Interviewer: The target is a bacterial NlpC/P60 domain-containing protein, with this sequence: MGRLEETKNIMENVAWSFHGLPYIWGGDDPMKGFDCSGFVIEILKSVALLPRKGDWTAQGLYNRFLITHQTQAEPEFGCLAFWHSPWGEETDKIVHVEFCLNDFLTMGASGGGSKTKTEEDASAQNAYIKVRPIRQTNLKTIINVLKRLE

The starting design is a 71-residue minibinder: QLRLLLRFQRFRKLLEEARDEFKKIYAEFKAKNPGFGFNDPDNPEPHERLNRLFEEAQERFDKKFEEIKKQ

Predicted complex (target, then binder):
Amino acid sequence: MGRLEETKNIMENVAWSFHGLPYIWGGDDPMKGFDCSGFVIEILKSVALLPRKGDWTAQGLYNRFLITHQTQAEPEFGCLAFWHSPWGEETDKIVHVEFCLNDFLTMGASGGGSKTKTEEDASAQNAYIKVRPIRQTNLKTIINVLKRLE
Amino acid sequence: QLRLLLRFQRFRKLLEEARDEFKKIYAEFKAKNPGFGFNDPDNPEPHERLNRLFEEAQERFDKKFEEIKKQ
């Protein structure tokens, strides 16, 4: 059994185990977790690509992996897809991240935002872990966390 | 007690079935559309068809998920 194949199986199982659940991340604010990164962080921690302790924003994940892992034009399983801000002066700012299941689909927490502060807000906004085609609008970078730079 | 265990088992089964269904949809779509690429701005229609297939699959999942939550 190859170590890479085992890693992919663990990541896939962890990702799918959260399908359909509202993702709530943060201590005293149950809705703070809809900044998307928490879902991806759990997958990455499951295979030791992140330390067991720690928390990262989407921008933090981008900064961390951009300098250590391969970027790609096309997604594949194990990539992270990063989106930049839709506002003009903030196009360098990373605001969203999702996990690539293959060359077409991502899984991630979507539908929420800075105003998604309660579980009731999440329900009203369809802010839950879902599988979607990779959105092209504002897509900035795809990083393969299974391919380190040499 | 038993009720919670049965709900957990139903959620697990649903999650496995959804994973398998999403994989099957994609595999079948690619088989019928062998030239399909990740992004083709000159021919968006196949991408849009696949989006609708996954939206429908997500709706089926959401309905079943809510049914289990109500038990």

What does the site look like?

Designer: The binder presents two helices and a connecting loop. Its first helix runs past the target's E12, W16 and H19 toward D103 and F104. The loop lies near the target's P75 and Q136, and the second helix returns across the target's L105, V131 and P133 to G20. All structures and outcomes here are computational predictions, and none has been measured.

Interviewer: What happens with Y26W in the binder's first helix?

Designer: Y26 rests against the target's N102, D103 and F104 and hydrogen-bonds to D103. The variant ranks lower, so the starting design remains the template, the best design so far. No reliable placement emerges for the variant. Tryptophan may be too bulky here, and it lacks tyrosine's hydroxyl.

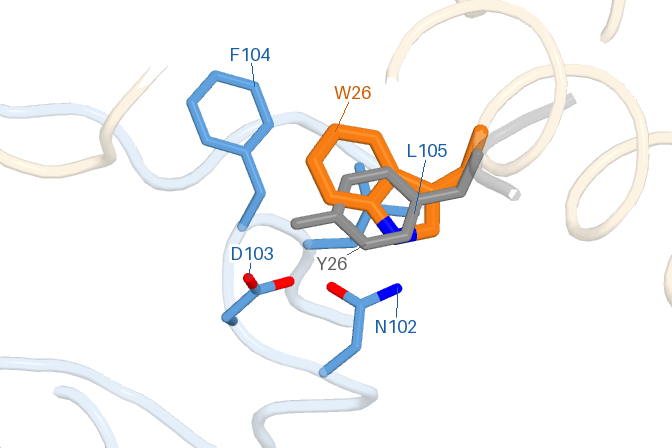
Y26W near target residues N102 to L105, with the old side chain gray, the new one orange and the target's residues blue. Here and below, any dashes link polar atoms that lie close in one sampled model; the text goes by what most predictions agree on, which may be fewer bonds.

Interviewer: And L15N, earlier in that helix?

Designer: L15 lies against the target's S17 and H19. The substitution is expected to enhance affinity and enters the template. N15 hydrogen-bonds to the target's backbone at W16 and H19, and to the H19 side chain. A small amide probably satisfies polar groups that leucine can only cover.

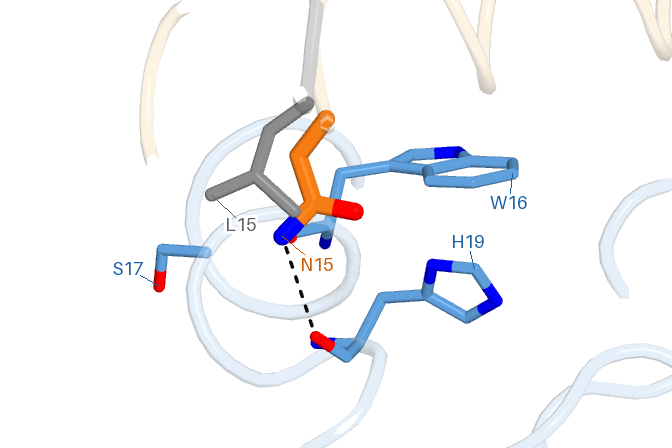
L15N beside the target's W16, S17 and H19.

Interviewer: What about K30M?

Designer: K30, late in the first helix, forms a salt bridge with the target's D103. Predicted binding is unchanged, and lysine stays. Methionine finds no lasting partner, while contacts around the target's H19 and G20 rearrange. The salt bridge appears dispensable.

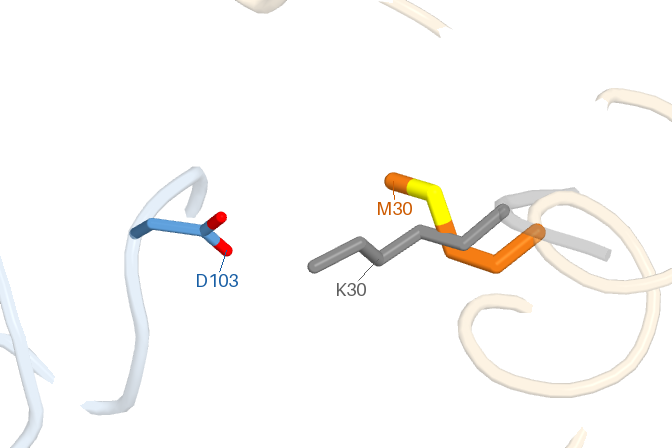
K30M with the target's D103.

Interviewer: How do F22Y and Q58F fare together?

Designer: F22, in the first helix, touches the target's W16 and V131. Q58, in the second, touches the target's K130 and hydrogen-bonds to H19 and the V131 backbone. The pair is predicted to be neutral and is not kept. The binder sits differently, with Y22 against the target's F104, L105 and P133, and F58 against R132 and P133. The new contacts may compensate for the old ones.

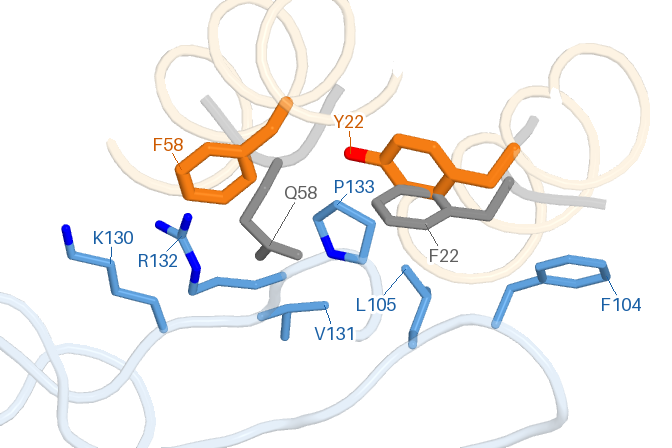
F22Y and Q58F near the target's F104, L105 and K130 to P133, with the old binder laid onto the new pose.

Interviewer: What about R19Q with F38L?

Designer: R19, in the first helix, lies along the target's E12 and W16. The loop's F38 nestles among the target's E74, P75, I134, Q136 and I142. This variant is computed to be unfavorable, so the template stands. Q19 still touches W16, but L38 moves to the target's D103 and F104. The binder shifts, losing the salt bridge from its K30 and a hydrogen bond from its D62 to the target's Y128. Leucine may fill the ring's space poorly, though either substitution could be responsible.

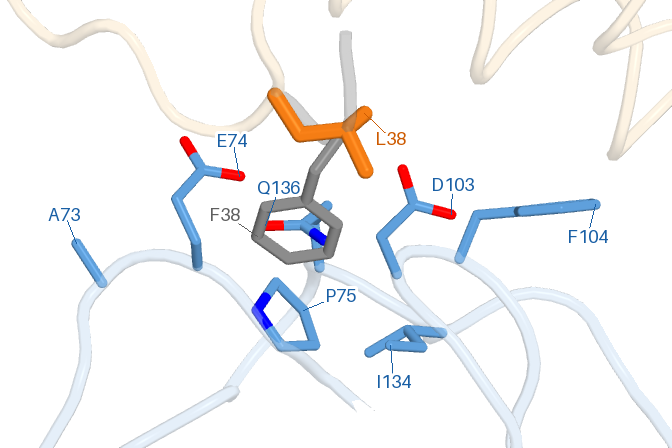
F38L with target residues including E74, P75, D103, F104, I134 and Q136.

Interviewer: And F65Y, toward the end of the second helix?

Designer: F65 covers the target's G20. The variant ranks about the same and is set aside. Tyrosine keeps that contact and adds a hydrogen bond to the G20 backbone, which perhaps only replaces one with water.

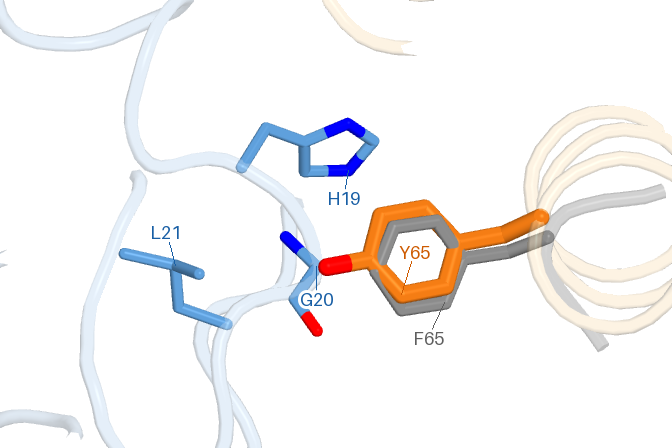
F65Y beside the target's H19, G20 and L21.

Interviewer: What comes of pairing N15H with R19Q?

Designer: N15 hydrogen-bonds to the target's W16 and H19, and R19 touches the target's E12 and W16. Predicted binding is sharply reduced, and neither substitution is kept. The binder's placement is too uncertain to read contacts from. Histidine might not fit where asparagine meets the backbone, but its effect cannot be separated from the loss of arginine.

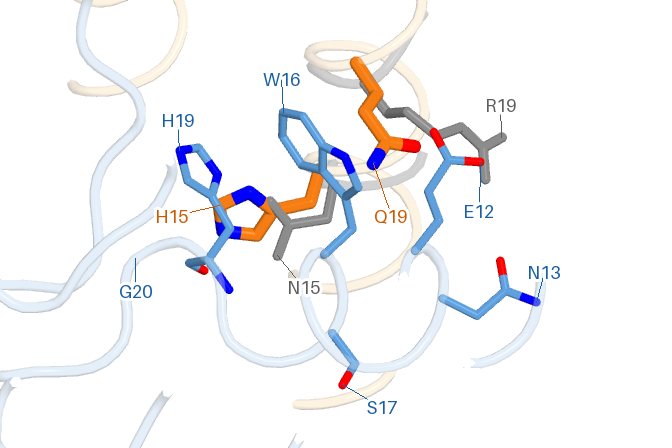
N15H and R19Q laid onto the earlier design's pose, near the target's E12, W16, S17 and H19.

Interviewer: And R19T with F65L?

Designer: These replace the binder's contacts with the target's E12 and W16, and with its G20, respectively. The combination is predicted to be deleterious and is dropped. T19 has no persistent partner, and L65 only grazes the target's Y128. The binder shifts, and its Q58 and F61 lose interactions with the target's H19. The shorter side chains may lack reach, and threonine suits helices poorly, but neither is singled out.

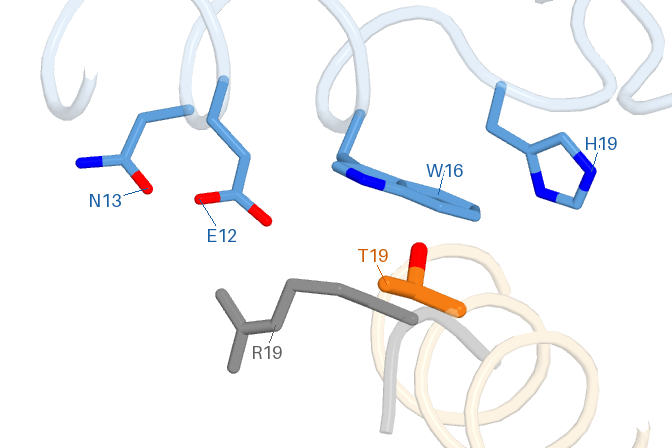
R19T near the target's E12, N13, W16 and H19.

Interviewer: What does F54W do in the second helix?

Designer: F54 leans on the target's F104 and L105. The variant ranks higher and becomes the template. Tryptophan keeps those contacts and extends to the target's V131, R132 and P133. Covering more of this largely nonpolar patch probably outweighs the accompanying loss of the binder's Q58 hydrogen bonds.

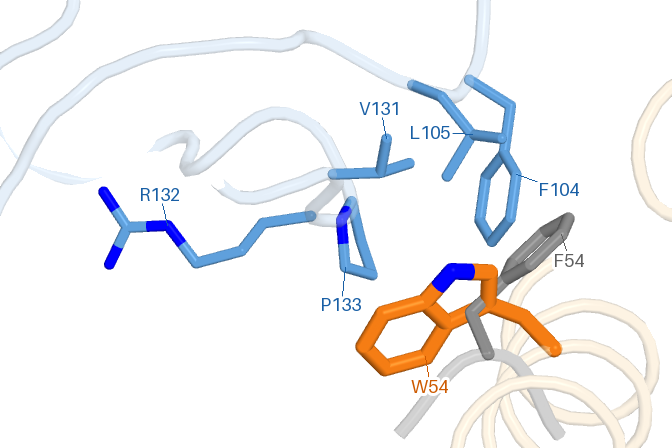
F54W with the target's F104, L105, V131, R132 and P133.

Interviewer: And Q58E, a turn further along?

Designer: In this template, Q58 merely brushes the target's V131. Predicted binding is improved, and glutamate is carried forward. It hydrogen-bonds to the target's H19, Y128 and V131 backbone and lies against K130. A carboxylate plausibly suits these hydrogen-bond donors and the nearby positive charge. Elsewhere, the binder's R7 gains a salt bridge with the target's E119.

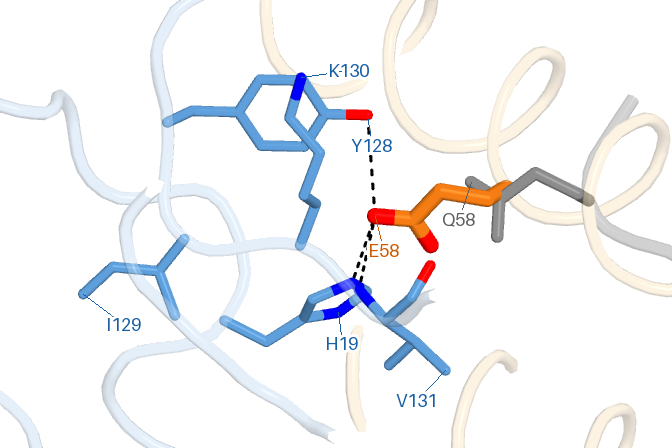
Q58E among the target's H19, Y128, K130 and V131.

Interviewer: What about W54V together with E66K?

Designer: W54 now touches the target's L105 and P133, while E66, further along the same helix, hydrogen-bonds to the target's S123. The pair is computed to be favorable, and both join the template. V54 meets the target's V131 and P133, whereas K66 hardly reaches S123. The binder's L50 takes up L105, and its F61 settles on the target's H19 and G20, although the R7 salt bridge goes. Valine may let the helix seat better, or lysine may suit the region near the target's acidic E119. Neither can take the credit alone.

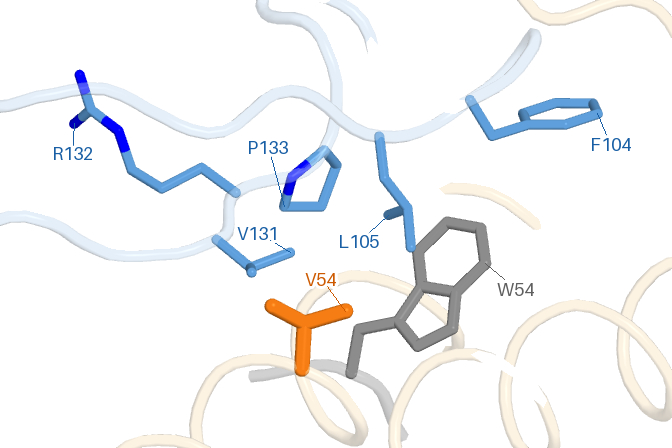
W54V with the target's F104, L105, V131, R132 and P133.

Interviewer: How does F61S fare?

Designer: F61, in the second helix, covers the target's H19 and G20. The substitution is predicted to be neutral, and the template keeps phenylalanine. Serine makes only glancing contact with H19, which suggests that the ring contributes little.

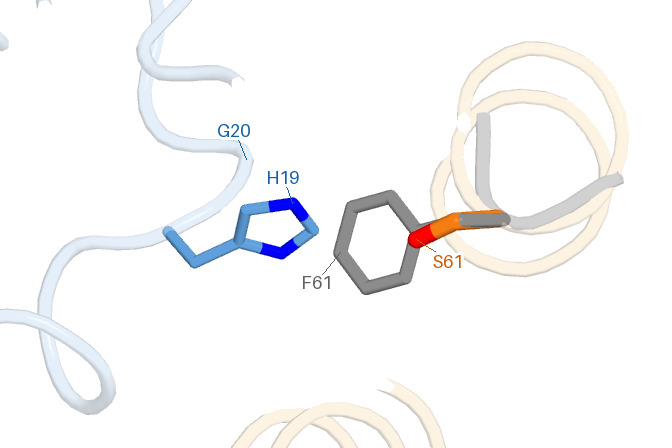
F61S beside the target's H19 and G20.

Interviewer: And K69Q, near the binder's C terminus?

Designer: K69 forms a salt bridge with the target's E119. No change in affinity is expected, and lysine remains. Glutamine has no regular contact with the target. The charge pair may barely repay the cost of displacing water.

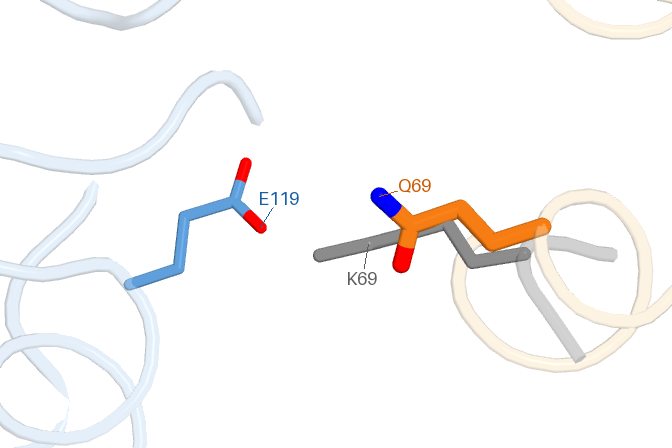
K69Q with the target's E119.

Interviewer: What about K23Q in the first helix?

Designer: K23 pairs with the charge of the target's E12. The variant ranks level with the template and is not adopted. Glutamine gives up the salt bridge without finding a replacement, so this pairing also seems optional.

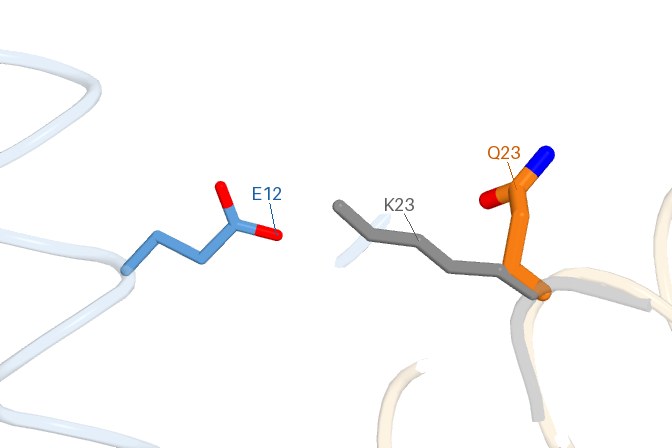
K23Q with the target's E12.

Interviewer: In the loop, what happens with G37K and N39P?

Designer: G37 just skims the target's F104, and N39 rests on the target's Q136. Predicted binding is unchanged, so the template stays. K37 forms a salt bridge with the target's E74, and P39 touches A73 and E74. Hydrogen bonds appear to the target's Q136 and T137, while the binder's L50 leaves F104. The contacts don't explain why these additions bring no gain.

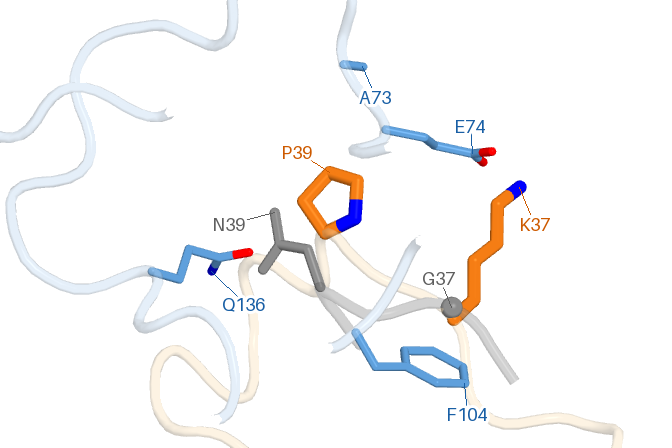
G37K and N39P near the target's A73, E74, F104 and Q136.

Interviewer: And G37K alone?

Designer: It replaces the same glycine, with its faint contact to the target's F104. This substitution is predicted to be beneficial and is kept. K37 again pairs with the target's E74, and the binder's F38 trades side-chain contact with the target's Q136 for I142. The charge pair or the adjusted loop probably helps, and the comparison suggests that proline at 39 cancels the benefit.

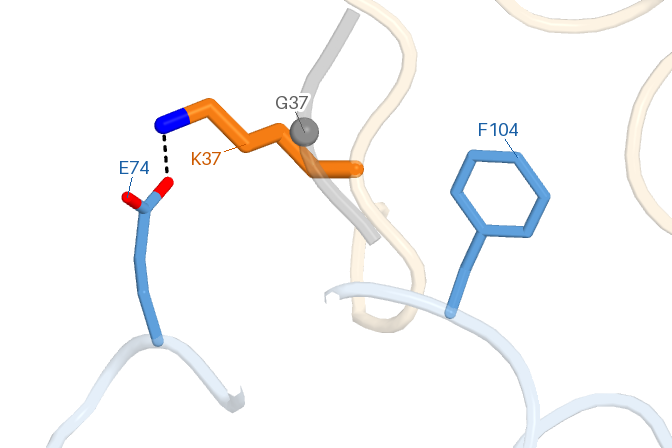
G37K with the target's E74 and F104.

Interviewer: What about its neighbor, F36Y?

Designer: F36 sits against the target's F104. The variant ranks about the same, and phenylalanine stays. Tyrosine makes the same contact, so the hydroxyl apparently adds little.

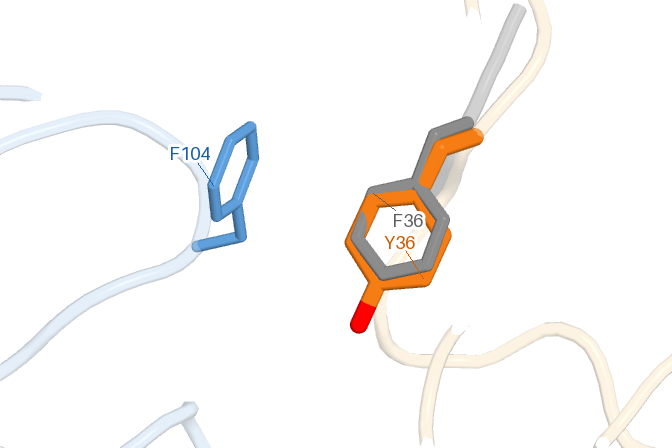
F36Y beside the target's F104.

Interviewer: Which design is best overall?

Designer: The one carrying L15N, G37K, F54V, Q58E and E66K. It ranks far higher than the start, and its interface is predicted with confidence. Its sequence is: QLRLLLRFQRFRKLNEEARDEFKKIYAEFKAKNPGFKFNDPDNPEPHERLNRLVEEAEERFDKKFKEIKKQ

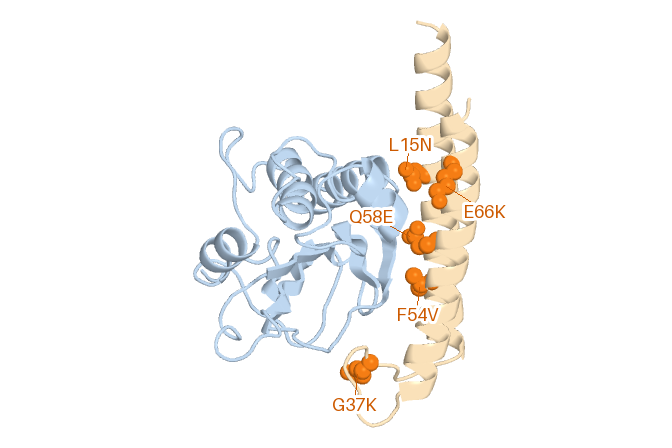
The whole final complex, with the target pale blue, the binder pale orange and side chains that differ from the start as orange spheres.

Interviewer: What does this target want from a binder?

Designer: The predictions favor polar partners for the target's H19 and the backbone nearby: asparagine at binder position 15 and glutamate at 58. They also favor lysine at 37, facing the target's E74. At 54, they lean toward a nonpolar side chain that reaches the target's V131 and P133, as tryptophan can, and as valine does in the variant with K66.

Around the target's F104, the favored design keeps the binder's Y26, an aromatic ring at 36 and L50. Its R19 and F22 cover the target's W16, and its F38 sits by the target's P75 and I134, although the case for R19 and F38 rests on paired substitutions. The salt bridges from binder positions 23, 30 and 69, and the ring at 61, each appear individually dispensable.

The predictions argue against tryptophan at 26, proline at 39 alongside K37, and shortening R19 in combination with leucine at 38, leucine at 65 or, above all, histidine at 15.